Nanobody design review: DUF4351 domain-containing protein

The target is a DUF4351 domain-containing protein from Marinospirillum sp.

Target sequence: MAAVTHESVKKVRGYIRELSADEEARRLAFVRERALRDEASQLRYAREQGLKQGEVKGEAKLLSMQIKMKFGEVSQDVVERLNQASAEQLEDWGMKILTAGTLEDLLA

Starting nanobody, numbered sequentially along the chain: DVQLVESGGGLVQPGGSLRLSCAASESIAGFGLMAWYRQGPGEQRELVAVINAGGRTSYADSVKGRFTISRDNAKNMVYLLMSNLRPEDTAVYYCNRFGRGPWGQGTQVTVSS

Predicted complex (target, then binder):
């Protein structure tokens, strides 16, 4: 009767716990990998938004310099208007700056 | 970062022609305005020509009728065809996304006899 020893039972229970720990480790690694992917996606998005904002500010600054070269000093109102303009508006003005006869005509 | 590399400059006689090339490191199909600028000796950088995504163009009065900007989205190239060149066209020419991103090294055009 006691030939299936206490040691054999302990060994089987140890093996079952090892398998359960391995499964839990796999599940934890899967959860960590998903969390890392989600974080990477959030960081990419934030970087892309910051680059887009910097590009729009670069367009506004360059357009302001072109306006000053062509028409002379710009009022603070014009500077503020350029800084608040959308990328689409800045590009429309960029297409017109070379042909506009007055600042009023450019910004209309 | 998108890299833009200008080439095709050189020494040319007045009345001559050159074609400048701008190679982009990424697709330009999604870009808005592309432009050529130039900076002559002791001068500020000035806008010369602009082309939008749809192919509409605009030019500085000083080059109108002599220069042609074009873009080839399939090849990721922007071009500036310069004809009837004058000494005052002497400058370093730059391709840029209308103020977006860094400036390249440019390409020197020298119009001299």
């Amino acid at each position: 009767m006691a030939a299936v020893t206490h040691e054999s039972v302990k060994k089987v229970r140890g093996y079952i716990r090892e398998l359960s720990a391995d499964e839990e480790a796999r599940r934890l690694a899967f959860v960590r990998e998903r969390a890392l992917r989600d974080e990477a996606s959030q960081l990419r998005y934030a970087r892309e938004q910051g680059l887009k904002q910097g590009e729009v500010k670069g367009e506004a600054k360059l357009l302001s310099m072109q306006i000053k070269m062509k028409f002379g000093e710009v009022s603070q109102d014009v500077v503020e208007r350029l800084n608040q303009a959308s990328a689409e508006q800045l590009e429309d003005w960029g297409m017109k700056i070379l042909t506009a006869g007055t600042l009023e005509d450019l910004l209309a | 970062d998108v890299q833009l590399v200008e080439s095709g400059g050189g020494l040319v006689q007045p009345g001559g022609s050159l074609r400048l090339s701008c190679a982009a490191s990424e697709s330009i199909a999604g870009f808005g305005l592309m432009a050529w600028y130039r900076q002559g000796p002791g001068e500020q950088r000035e806008l010369v020509a602009v082309i939008n995504a749809g192919g509409r163009t605009s030019y500085a009065d000083s080059v109108k009728g002599r220069f042609t900007i074009s873009r080839d989205n399939a090849k990721n190239m922007v071009y500036l065809l310069m004809s009837n060149l004058r000494p005052e066209d002497t400058a370093v020419y730059y391709c840029n996304r209308f103020g977006r991103g860094p400036w390249g090294q440019g390409t020197q055009v020298t119009v001299s006899s």

All structures and outcomes here are computed predictions, with no experiment behind them.

Candidate 1 applies G32D+G99M+R100K to the starting nanobody, the first reference. Binder G32 in CDR1 grazes target E91, while in CDR3, G99 grazes target G58 and L62 and R100 forms salt bridges with target E55 and E59. The set is predicted to shift binding very unfavorably. No reliable pose emerges. Aspartate may be repelled by target E91, but that replacement is not isolated.

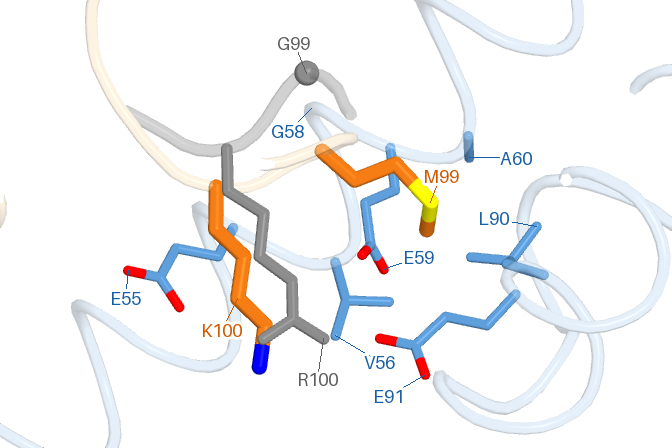
G99M+R100K near target E55, G58 and E59, with old side chains gray, new ones orange and target residues blue. Here and below, any dashes link polar atoms that lie close in one sampled model; some don't hold up in repeat predictions, and the text doesn't count them.

Candidate 2 is L33R+N52L+G99S. Binder L33 rests against target E91, G94 and M95, N52 in CDR2 against M95, and G99 is near target G58 and L62. Affinity is estimated to be far below that of the reference. The model cannot place this binder with confidence; a long, charged arginine may suit the largely nonpolar G94 and M95 patch poorly.

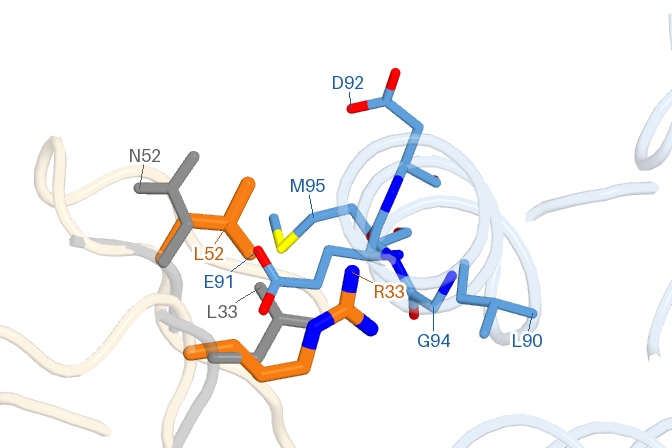
L33R+N52L near target E91, G94 and M95.

Candidate 3 is Y59W+F98S+G99L. Binder Y59 in CDR2 skims target L98 and T99, F98 in CDR3 lies on target G94, and G99 makes only glancing contact. The set is expected to weaken the complex greatly, and its pose is uncertain. Glycine leaves a flat spot on a helix that a ring can cover, which serine probably cannot do.

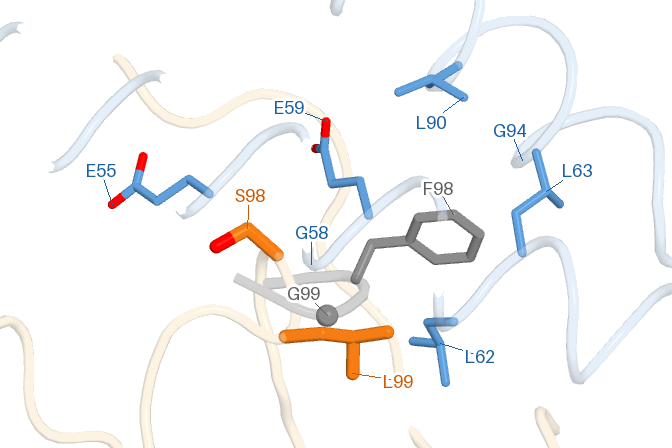
F98S+G99L near target G58, L62 and G94.

Candidate 4 is R56F, at a CDR2 position that only brushes target M95. The predicted hold on the target stays about as it was. Phenylalanine also just brushes M95, which likely explains the indifference, and the reference keeps R56.

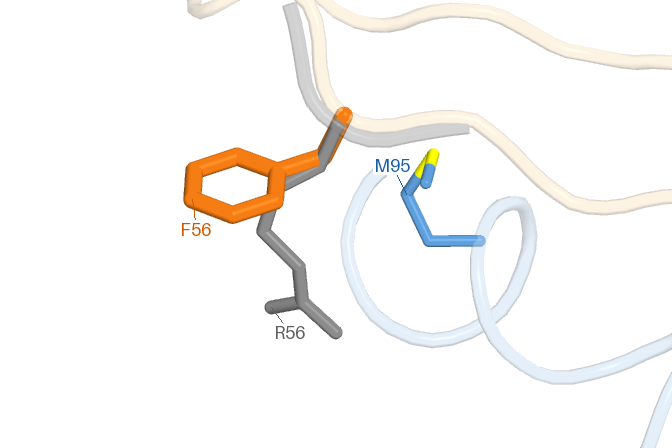
R56F beside target M95.

Candidate 5 is S58A+F98I+R100K. Binder S58 in CDR2 hydrogen-bonds to the backbone of target M95, F98 covers target G94, and R100 pairs with target E55 and E59. The prediction flags a large affinity loss. There is no dependable pose, and with a hydroxyl, a ring and a guanidinium removed together, the cause remains open.

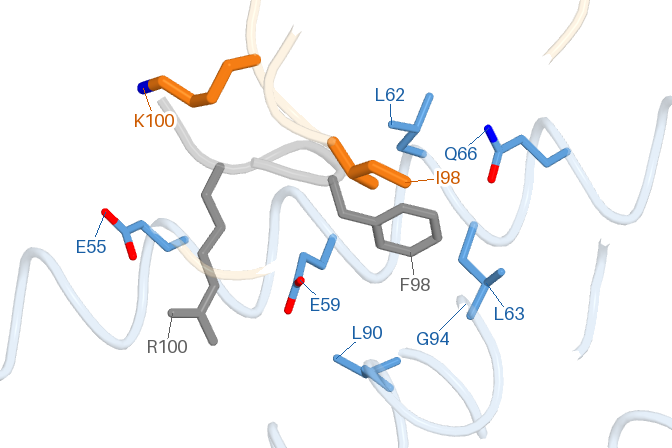
F98I+R100K near target E55, E59 and G94.

Candidate 6 is L33A, trimming the leucine that contacts target E91, G94 and M95. It is predicted to shift binding favorably and becomes the reference. A33 touches target E91 and makes a backbone hydrogen bond to it, binder F98 gains contact with target E91 and M95, and framework R45 gains a backbone hydrogen bond to target Q66. The smaller side chain may let its neighbors settle closer, offsetting the loss of the binder's S58 hydrogen bond and R97 salt bridge.

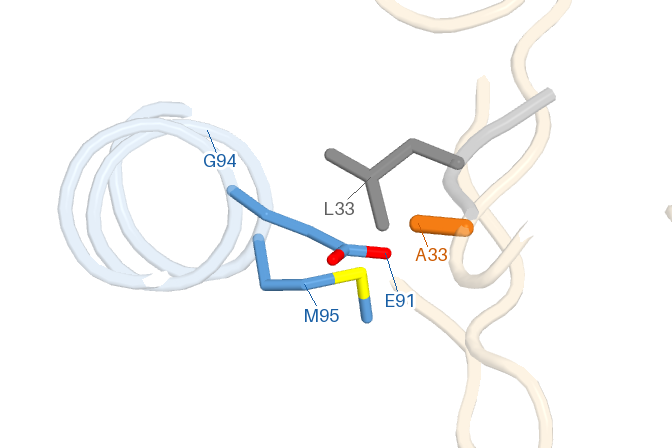
L33A against target E91, G94 and M95.

Candidate 7 is G32N+A33L+S58T. Binder G32 grazes target E91, A33 bonds to it through the backbone, and S58 now only skims target M95, L98 and T99. Estimated affinity is higher than that of the reference, so all three replacements carry forward. N32 hydrogen-bonds to target E91, the restored L33 covers G94 and M95 again, and T58 sits against target M95, L98 and T99. Binder R100 also gains a salt bridge to E91. A neutral amide for the carboxylate and an extra methyl for the nonpolar patch plausibly help, though their shares cannot be separated.

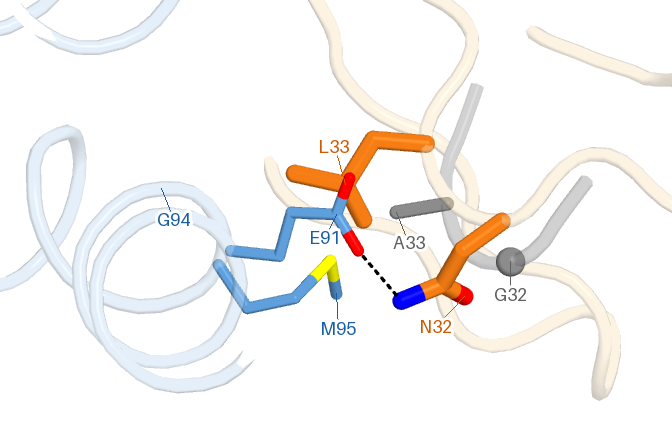
A33L+G32N against target E91, G94 and M95.

Candidate 8 is N32M, replacing the amide that hydrogen-bonds to target E91. It is expected to weaken the complex greatly. M32 contacts target A87 and E91 and makes a backbone hydrogen bond to target E55, while binder L33 leaves target G94 and framework Q44 leaves target M69. The long side chain offers the carboxylate no donor and appears to disturb packing elsewhere.

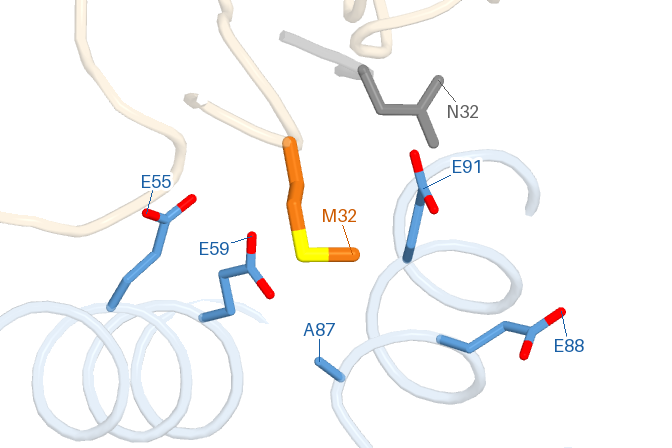
N32M near target E55, A87 and E91.

Candidate 9 is R56N+Y59L+F98L. Binder R56 now leans on target M95, Y59 skims target L98, and F98 covers target G94. The modelled hold is much looser, with no trustworthy pose. Leucine may be a poor stand-in for the flat ring, but the CDR2 replacements could also contribute.

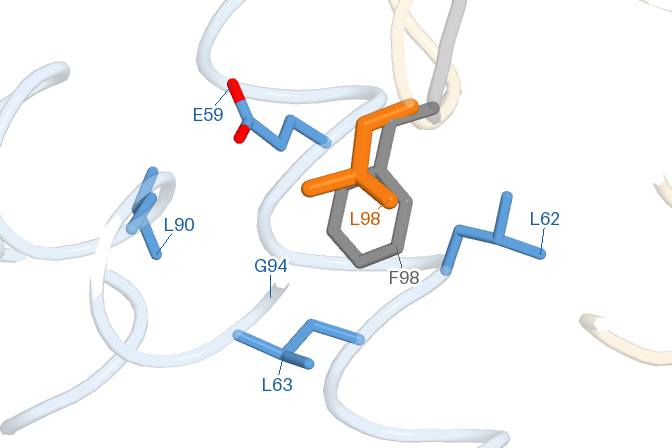
F98L near target L62, L63 and G94.

Candidate 10 is G99Q, where the binder's glycine lightly meets target E55, G58, E59 and L62. The prediction flags a large affinity loss. Q99 contacts target G58, but framework R45 and L47 lose their backbone hydrogen bonds to target Q66. Fitting glutamine here may displace the binder enough to cost those distant bonds.

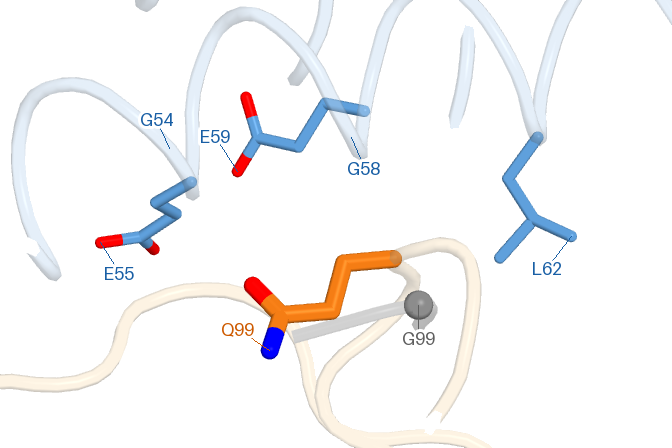
G99Q near target E55, G58, E59 and L62.

Candidate 11 is R100T, removing the arginine that pairs with target E55, E59 and E91. It is predicted to shift binding unfavorably. T100 touches target K61 instead, and framework contacts from Q44 to target M69 and R45 to target Q66 lapse. The small side chain probably returns too little for the salt bridges it gives up.

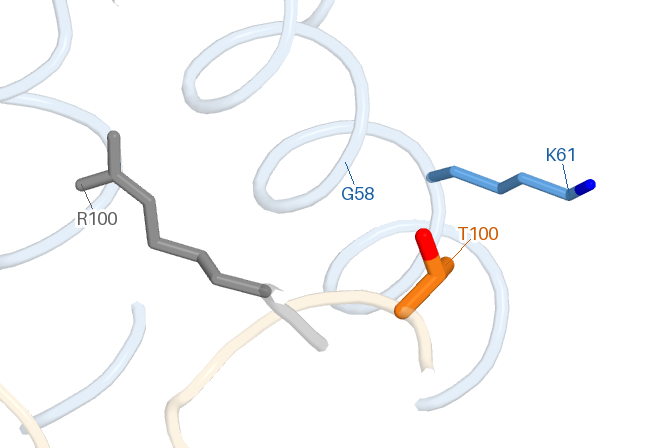
R100T near target G58 and K61.

Candidate 12 is R56V+Y59R+F98R. The outgoing binder residues meet target M95, L98 (faintly) and G94, respectively. Affinity is estimated to fall far below that of the reference. No credible pose is found; putting charges beside mostly nonpolar surface is a possible cause.

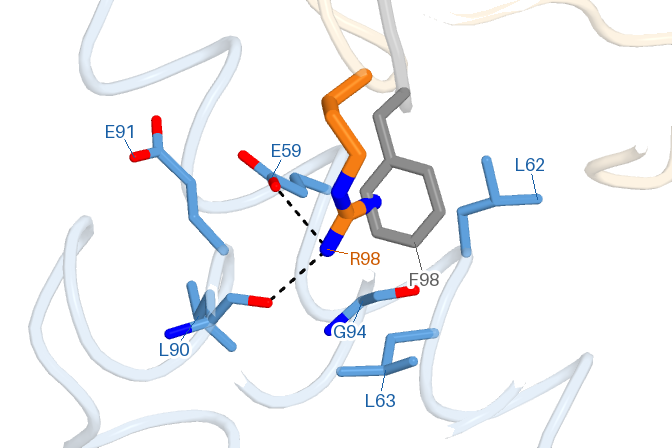
F98R near target L62, L63 and G94.

Candidate 13 is N32L+N52S+F98Y. Binder N32 hydrogen-bonds to target E91, N52 contacts target M95, and F98 covers target G94. The set is expected to weaken the complex greatly. The pose moves: L32 meets target E59 and A87, S52 bonds to E91, and Y98 touches Q66 and bonds to the G94 backbone. Framework Y37 and Q44 lose target L62 and M69, suggesting that the new bonds do not repay the lost packing.

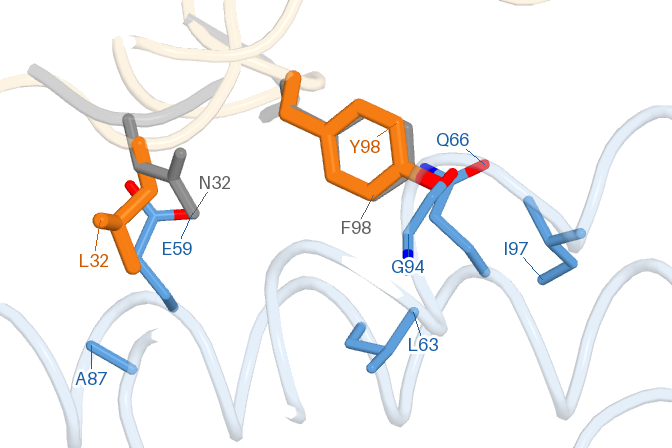
F98Y+N32L near target E59, Q66, A87 and G94.

Candidate 14 is R56I+G99I+R100Y. Binder R56 leans on target M95, G99 skims the helix around target G58, and R100 pairs with target E55, E59 and E91. The predicted hold is tighter, and this becomes the reference. I56 keeps the M95 contact, I99 lies on target E55 and G58, and Y100 spreads over target K61, L62 and M65, with a main-chain hydrogen bond to the G58 backbone. Binder F98 also reaches L62. Broader nonpolar coverage seems to outweigh the lost salt bridges, though no single replacement can take the credit.

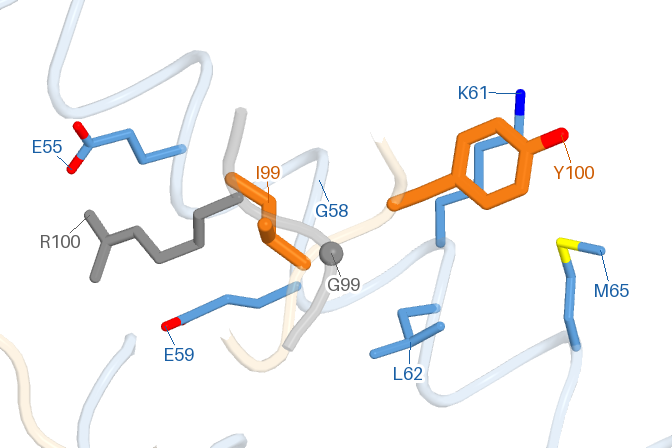
R100Y+G99I against target E55, G58, K61, L62 and M65.

Candidate 15 is I56M+F98Y+I99L. Binder I56 contacts target M95, F98 contacts target L62, L63 and G94, and I99 contacts target E55 and G58. The prediction flags a large affinity loss. M56 hardly reaches M95, Y98 bonds to the G94 backbone but leaves the leucines, and L99 moves onto target E59, L62 and L63. Binder R97 loses its salt bridge and Y100 its backbone bond, so even conservative replacements appear able to unseat CDR3.

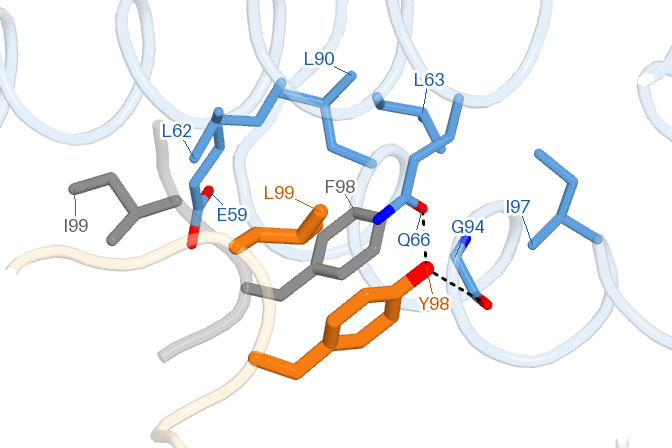
I99L+F98Y near target E59, L62, L63 and G94.

Candidate 16 is L33P+N52S+T58I. All three outgoing binder residues touch target M95, and T58 hydrogen-bonds to its backbone in this reference. The set is predicted to shift binding very unfavorably, and no pose is convincing. Proline may distort CDR1 and isoleucine lacks the hydroxyl, but neither is tested alone.

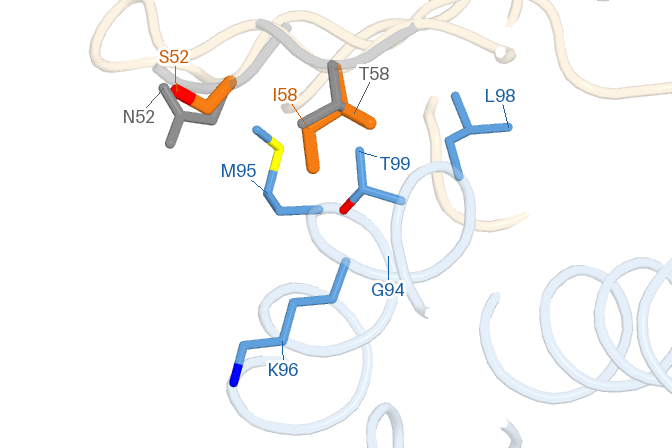
T58I+N52S near target M95, L98 and T99.

Candidate 17 is N52G+T57S+R97K. Binder N52 contacts target M95, T57 grazes it, and R97 in CDR3 pairs with target E55. Estimated affinity is lower than that of the reference. K97 keeps the salt bridge, but G52 and S57 scarcely touch M95, and binder L33 and I56 lose it too. Thinner packing around that methionine is the likelier cause.

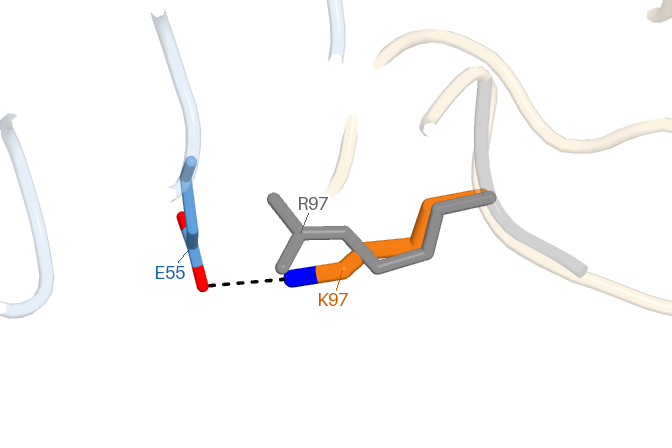
R97K beside target E55.

Candidate 18 is N32W+I99N+Y100G. Binder N32 bonds to target E91, while I99 and Y100 cover the target helix from E55 to M65. The set is expected to weaken the complex greatly. Its placement is unresolved, plausibly because CDR3 loses much of its nonpolar surface while CDR1 must fit a bulky ring.

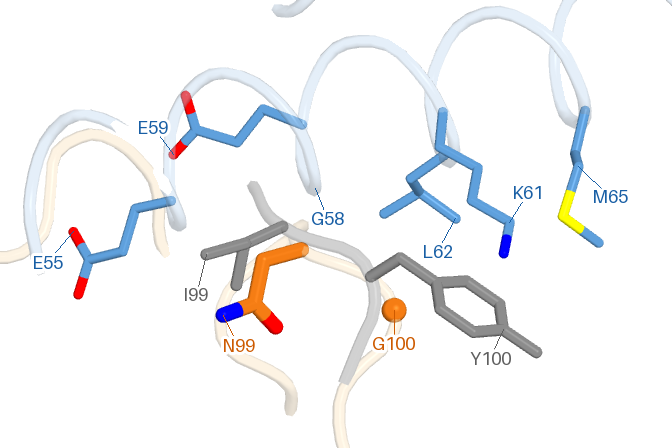
I99N+Y100G near target E55, G58, K61, L62 and M65.

Candidate 19 is N32S+I99L+Y100F, at the same binder positions facing target E91 and the E55 to M65 stretch. The modelled hold is much looser. S32 keeps a hydrogen bond to E91, but L99 moves to target E59, bonding backbone to backbone, and F100 leaves target K61, L62 and M65 for E55. Binder F98 also loses L62. The rearranged CDR3 is probably responsible, though the contacts do not show which replacement drives it.

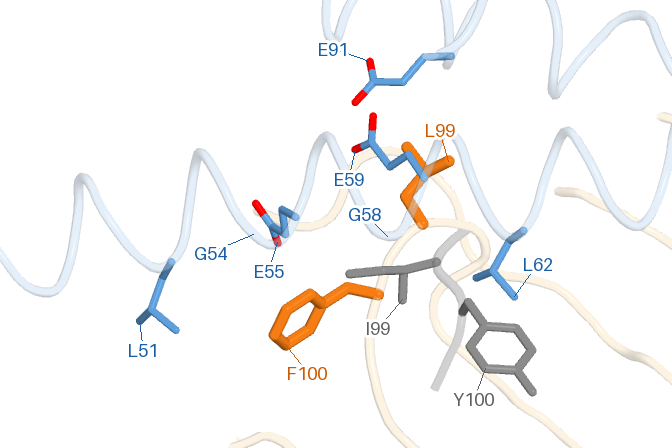
I99L+Y100F near target E55, G58, E59 and L62.

The best design overall is candidate 14, which differs from the start by G32N+R56I+S58T+G99I+R100Y. Its interface is modelled with confidence, and it is predicted to bind far better than the start.

Final sequence: DVQLVESGGGLVQPGGSLRLSCAASESIAGFNLMAWYRQGPGEQRELVAVINAGGITTYADSVKGRFTISRDNAKNMVYLLMSNLRPEDTAVYYCNRFIYGPWGQGTQVTVSS

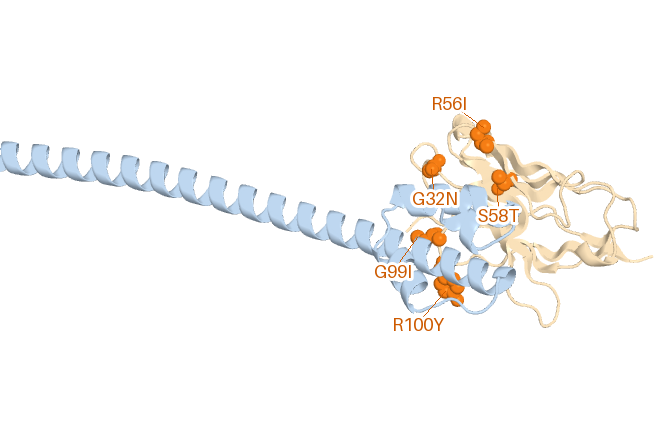
The final complex, with the target pale blue, the binder pale orange and the side chains that differ from the start as orange spheres.

The predictions favor close, largely nonpolar coverage of the target's helices, with polar partners for its glutamates. In CDR3, that means F98 over target L62, L63 and G94, I99 on target E55 and G58, and Y100 across target K61, L62 and M65, with a positive side chain at binder 97 for E55. In CDR1, they favor a small hydrogen-bond donor at 32 for target E91 and a nonpolar residue at 33, where both alanine and leucine appear in improved designs. Target M95 is best enclosed by binder L33, V50, N52, I56 and T58, the last offering a hydroxyl to its backbone. Framework Y37, Q44 and L47 complete the interface on target L62, M69, Q66 and L98.

The clearest things to avoid, each predicted to hurt as a single replacement, are methionine at binder 32, glutamine at 99 and threonine at 100. Every set that replaces F98, swaps I99 for leucine or shrinks N52 also fares worse, although those replacements are never isolated.